# Designing a nanobody against a LexA family regulator: which side chains suit this site?

The chemical problem here is a mixed surface. The target shows greasy side chains (F30, M31, F70, F109) on strands whose backbone can still hydrogen-bond, with charged R32 and E69 close by. A binder has to cover the grease and also satisfy the polar groups.

The target is a LexA family transcriptional regulator from Enterobacterales, possibly a single domain of it: MGFPSPAADYTEKPISLDALCIHKPHATYFMRAGQAYLRAGIQKGATLVVDASVKPFDGSIVIVALGGEFVVKRLRLHPAPALLPLDYAGTPVPIDLDDMDENNATRIFGVMTYCVNDMRTAEFDDTPYGIDS

The binder is a nanobody, numbered sequentially along the chain rather than by an antibody scheme. Starting design: QVQLQESGGGLVQPGGSLRLSCIASGRTSSIFAVGWFRQVPGKERTFVSGINFIIDRTYYVNSVKGRFTISRDRAKNTVYLQMNSLKPEDTAVYYCAALASYSDEFYWGQGTQVTVSS

Structures and binding outcomes alike are computed estimates; nothing here has been measured.

## 1. S101F

S101 sits in CDR3, where its side chain hydrogen-bonds to the backbone of the target's F30. The mutation swaps this small polar residue for a large aromatic one.

The S101F variant should bind the target less tightly than the starting design, by prediction, so the start remains the current lead. The model finds no reliable placement for F101. A likely reason is that phenylalanine's side chain cannot make the serine's hydrogen bond.

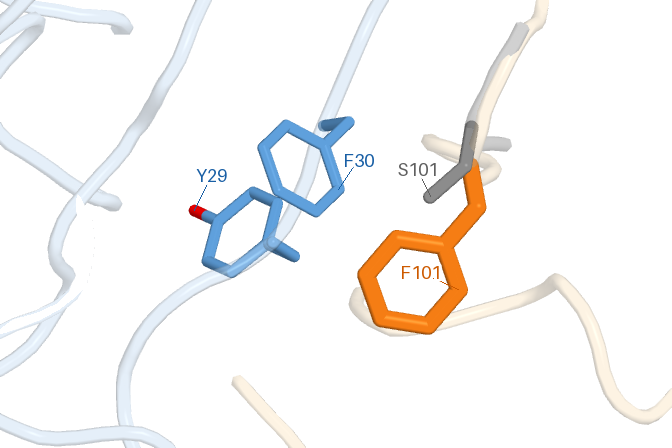
S101F in close-up, with the old side chain gray, the new one orange, and target residues Y29 and F30 blue. Throughout, dashed lines are the polar contacts of just the one model drawn; only those that persist from model to model count as bonds in the text.

## 2. L99T

L99, also in CDR3, rests against the target's F70. Threonine is smaller and more polar.

The L99T variant of this binder is predicted to be weaker than the current lead, which is kept. T99 has no dependable modelled position, so its contacts can't be read. Threonine probably offers F70 less greasy surface than leucine does.

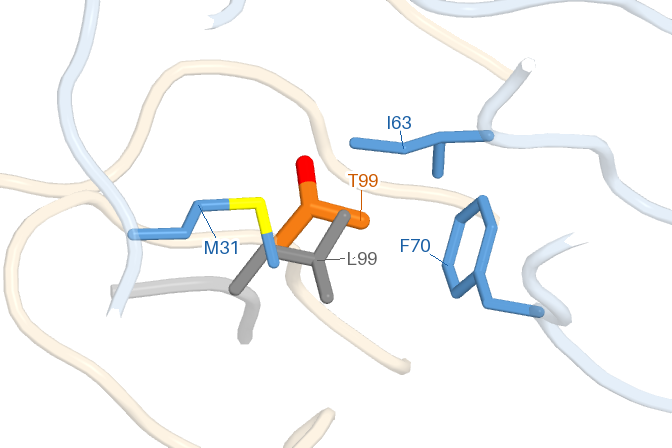
L99T in close-up, with target residues M31, I63 and F70.

## 3. F106K

F106 is another CDR3 residue lying on the target's F70. Lysine trades its ring for a long, charged chain.

The predicted affinity flag for F106K reads flat: about level with the current lead, which stays. K106 still touches F70 and adds a side-chain hydrogen bond to that residue's backbone. Perhaps the new bond offsets the lost aromatic surface.

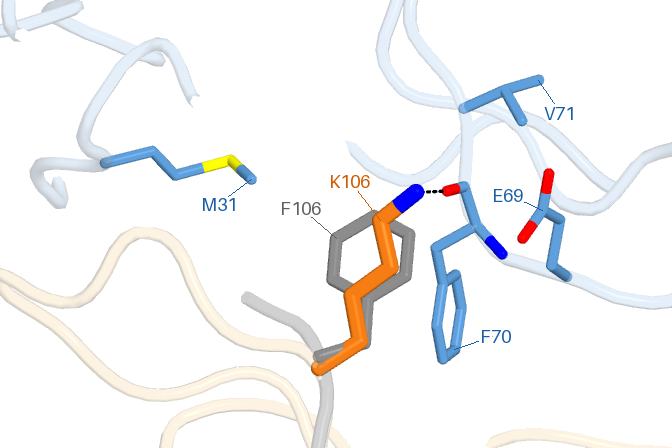
F106K in close-up, with target residues M31, E69, F70 and V71.

## 4. F106N

Same position, same starting residue: F106 against the target's F70. This time the replacement is asparagine, which is short, polar and uncharged.

Let's talk about F106N. It is predicted to help binding to the target, and by a large margin, so it becomes the current lead. N106 keeps contact with F70 and its side chain hydrogen-bonds to the F70 backbone. Elsewhere, the binder's K65 gains a salt bridge with the target's E102. A compact polar group seems to suit this spot, though the salt bridge may contribute.

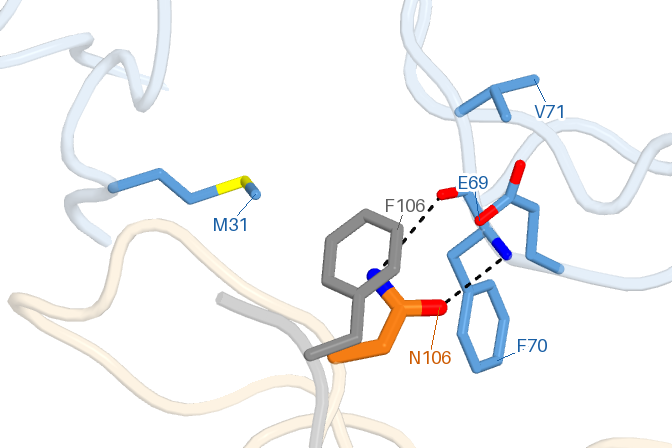
F106N in close-up, with target residues M31, E69, F70 and V71.

## 5. Y102W

Y102, in CDR3, covers the target's F30 and pairs with it backbone to backbone. Tryptophan is a larger aromatic.

For binding to the target, Y102W is predicted to be beneficial, a plain gain, and it becomes the current lead on top of F106N. W102 keeps both F30 contacts and extends onto R32 and T47. The broader ring system likely buries more of the target's surface.

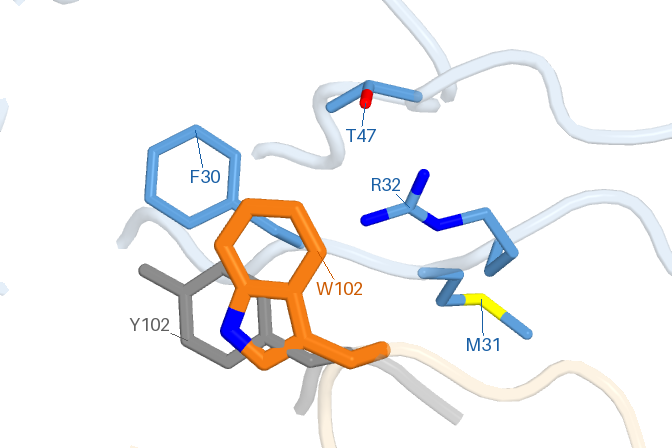
Y102W in close-up, with target residues F30, M31, R32 and T47.

## 6. F32Y

F32 in CDR1 leans on the target's Y29 and M31. Tyrosine keeps the ring and adds a hydroxyl.

The F32Y variant should bind much less tightly than the current lead, according to the model, and it is dropped. Y32 still meets Y29 but loses M31. The extra polar group may be poorly suited to this greasy contact.

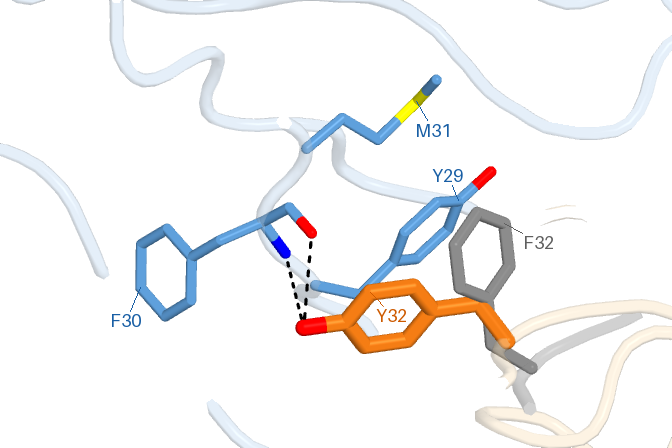
F32Y in close-up, with target residues Y29, F30 and M31.

## 7. N106F

N106 now holds the F70 backbone through its side chain and touches F70 itself. N106F restores the original phenylalanine, this time alongside W102.

The N106F variant of this binder is predicted to be far weaker than the current lead, so N106 stays. F106 reaches M31 and F70, L99 picks up F109, and S101 regains its bond to F30. Against that, I55 leaves A27, and D104 loses its backbone pairing with R32 and its contact with A33. Phenylalanine's side chain can't replace asparagine's hydrogen bond, which probably matters here.

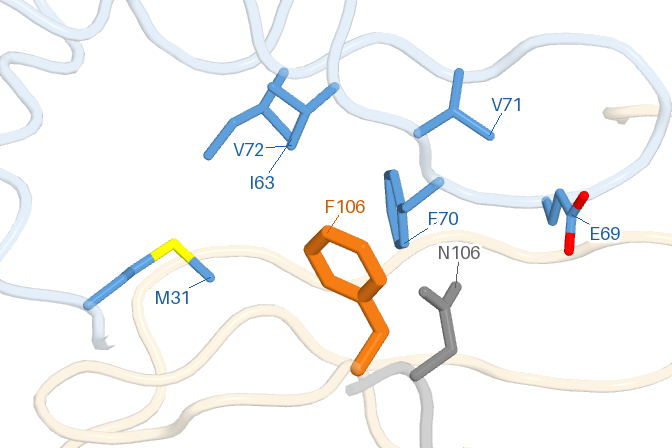
N106F in close-up, with target residues M31, I63, E69, F70, V71 and V72.

## 8. N106G

The same asparagine, with the same hold on F70, is now cut back to glycine, which has no side chain.

The predicted affinity flag for N106G reads down, and steeply; the current lead is unchanged. G106 makes no lasting contact with the target. I55 also leaves A27, A97 leaves F70, and W102 leaves R32. With no side chain, position 106 cannot make its former hydrogen bond.

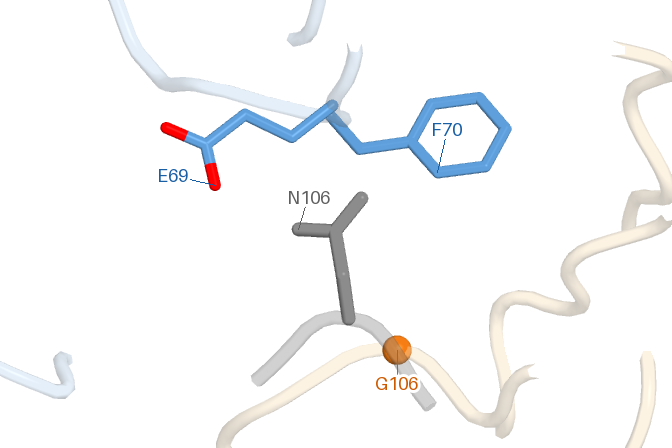
N106G in close-up, with target residues E69 and F70.

## 9. W102M

W102 covers the target's F30, R32 and T47 and pairs with the F30 backbone. Methionine is greasy and flexible but not aromatic.

Let's talk about W102M. It is predicted to hurt binding to the target, and the current lead holds. M102 touches the same residues as W102, so its own contacts don't explain the drop. Nearby, S101 gains a bond to F30, while D104 gives up its hydrogen bonds to R32 and G34. Losing the wide aromatic surface may be part of the cost.

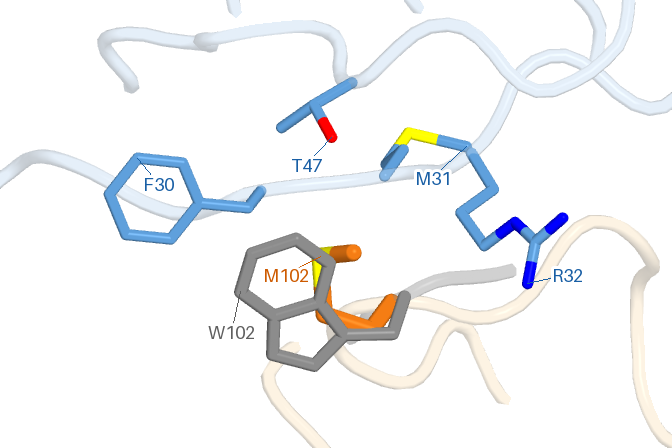
W102M in close-up, with target residues F30, M31, R32 and T47.

## 10. N106K

Lysine returns to position 106, now replacing the asparagine that bonds to the F70 backbone and touches F70.

For binding to the target, N106K is predicted to be harmful, severely so, and it is not carried forward. K106 makes the same two contacts as N106. The visible losses are at D104, which no longer hydrogen-bonds to R32 or G34. Lysine's extra length and charge may disturb the loop, but the contacts don't prove it.

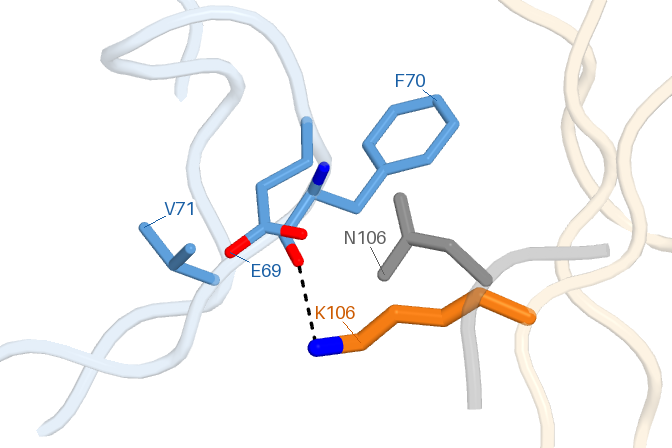
N106K in close-up, with target residues E69, F70 and V71.

## 11. N52Y

N52 in CDR2 uses its side chain to hydrogen-bond to the backbone of the target's F109. Tyrosine is much bulkier.

The N52Y variant should bind the target far less tightly than the current lead, the model suggests, so N52 stays. Y52 can't be placed with confidence. The small amide is probably a better fit than a large ring.

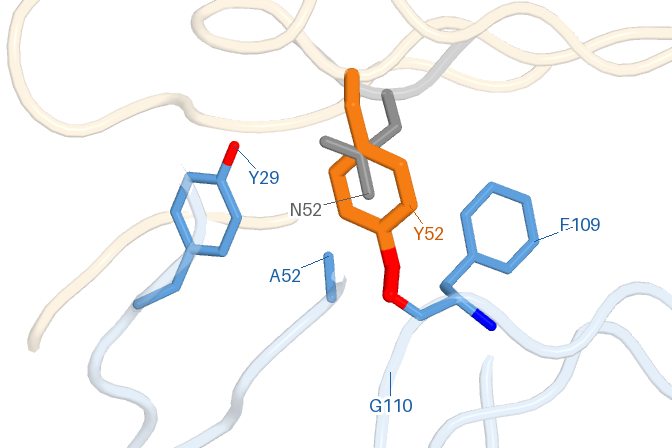
N52Y in close-up, with target residues Y29, A52, F109 and G110.

## 12. S103Y

S103 in CDR3 only grazes the target's M31 and R32. Tyrosine adds considerable bulk.

The S103Y variant of this binder is predicted to be far weaker than the current lead, which survives. Y103 makes no better contact than serine did, and neighbouring D104 loses its backbone pairing with R32 and its touch on A33. The added size likely disturbs the loop.

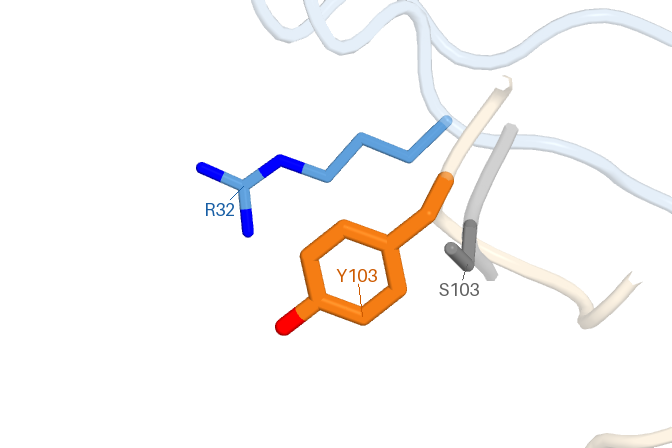
S103Y in close-up, with target residue R32.

## 13. L99G

L99 comes up again, still resting on the target's F70. Glycine removes the side chain.

The predicted affinity flag for L99G reads sharply down, and L99 is kept. G99 hardly reaches F70. F37 also leaves F70, and R45 loses its hydrogen bonds to G68, despite new contacts from F32, A33 and N106. The missing greasy side chain is the simplest explanation.

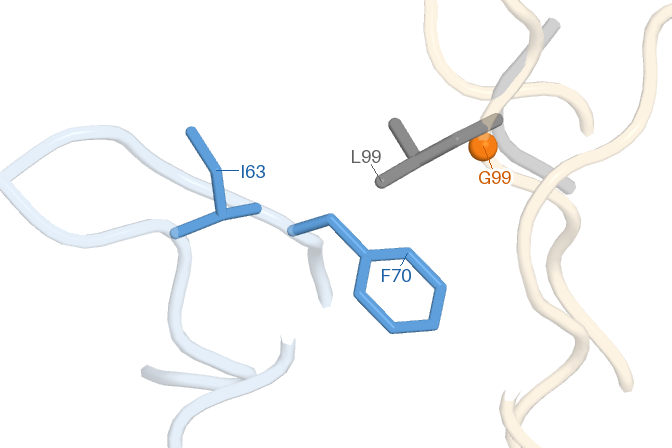
L99G in close-up, with target residues I63 and F70.

## 14. N106W

Position 106 once more: asparagine, bonded to the F70 backbone, gives way to the largest aromatic.

Let's talk about N106W. It is predicted to hurt binding to the target badly, and the current lead stays. W106 covers M31 and F70 but loses the hydrogen bond. A97 leaves F70, and W102 leaves R32 and T47. Extra aromatic surface apparently doesn't repay the lost polar contact.

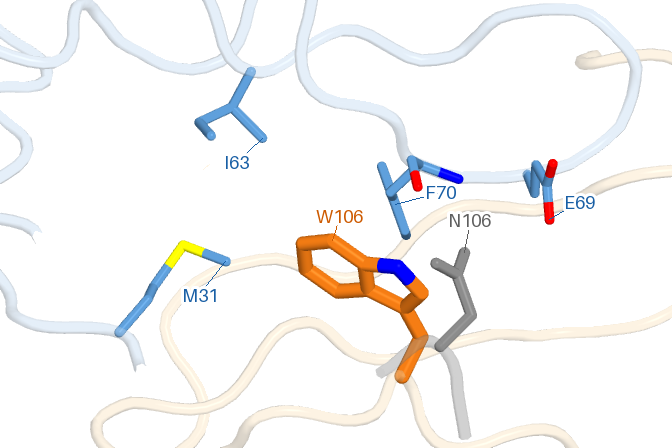
N106W in close-up, with target residues M31, I63, E69 and F70.

## 15. I51V

I51 in CDR2 lies at the margin, just brushing the target's F109. Valine is slightly smaller and equally greasy.

For binding to the target, I51V is predicted to be inconsequential, and the current lead is retained. V51 brushes F109 in the same way. So small a change at so slight a contact would be expected to matter little.

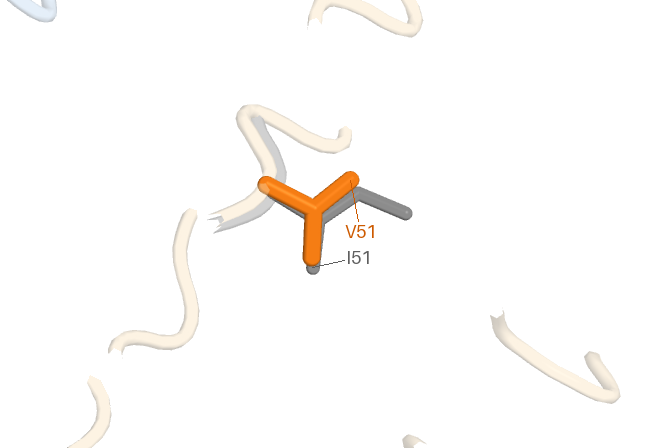
I51V in close-up, with no target residue near enough to be drawn.

## 16. I54V

I54, also in CDR2, sits against the target's A27 and Y29. Valine again trims a little greasy bulk.

The I54V variant should bind about as well as the current lead, by prediction, and isn't adopted. V54 keeps both contacts, so the slightly smaller side chain seems to be enough.

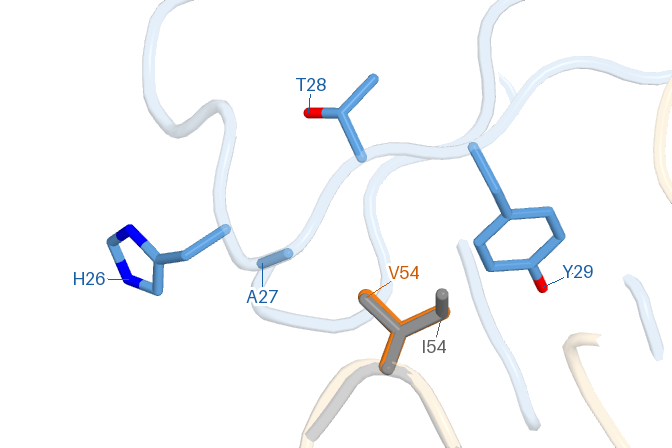
I54V in close-up, with target residues H26, A27, T28 and Y29.

## What this target wants from a binder

The best design overall is the start plus F106N and Y102W, predicted to bind far better than the start: QVQLQESGGGLVQPGGSLRLSCIASGRTSSIFAVGWFRQVPGKERTFVSGINFIIDRTYYVNSVKGRFTISRDRAKNTVYLQMNSLKPEDTAVYYCAALASWSDENYWGQGTQVTVSS

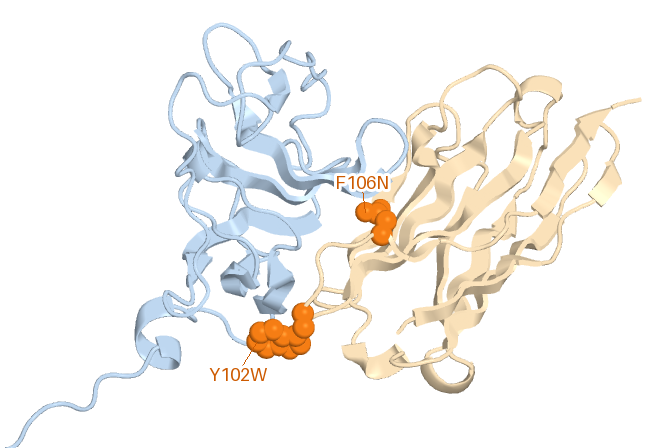
The whole final complex, target pale blue and binder pale orange, with the side chains that differ from the start as orange spheres.

The predictions favor a CDR3 that mixes grease with precise polarity. Position 106 wants asparagine: phenylalanine, lysine, glycine and tryptophan all fall far behind it. A hydrogen bond to F70 isn't sufficient, since lysine makes one too. Position 102 favors a broad aromatic over F30, R32 and T47, with tryptophan ahead of both tyrosine and methionine. Position 99 needs a greasy side chain such as leucine against F70.

Keep 103 small. Serine also looks preferable to phenylalanine at 101, although its bond to F30 is absent from the final model, so the reason is uncertain. D104 bonds to R32 and G34 in the final model, and several weaker candidates lose those contacts, but it was never mutated itself.

In CDR1, F32 is favored over tyrosine beside Y29 and M31. In CDR2, keep N52 for its bond to F109; 51 and 54 tolerate either isoleucine or valine. Framework residues F37, R45, F47 and W108 also line the interface, but remain untested.

Above all, avoid adding bulk at 52 or 103, stripping the side chain from 99 or 106, or assuming that more aromatic surface always helps.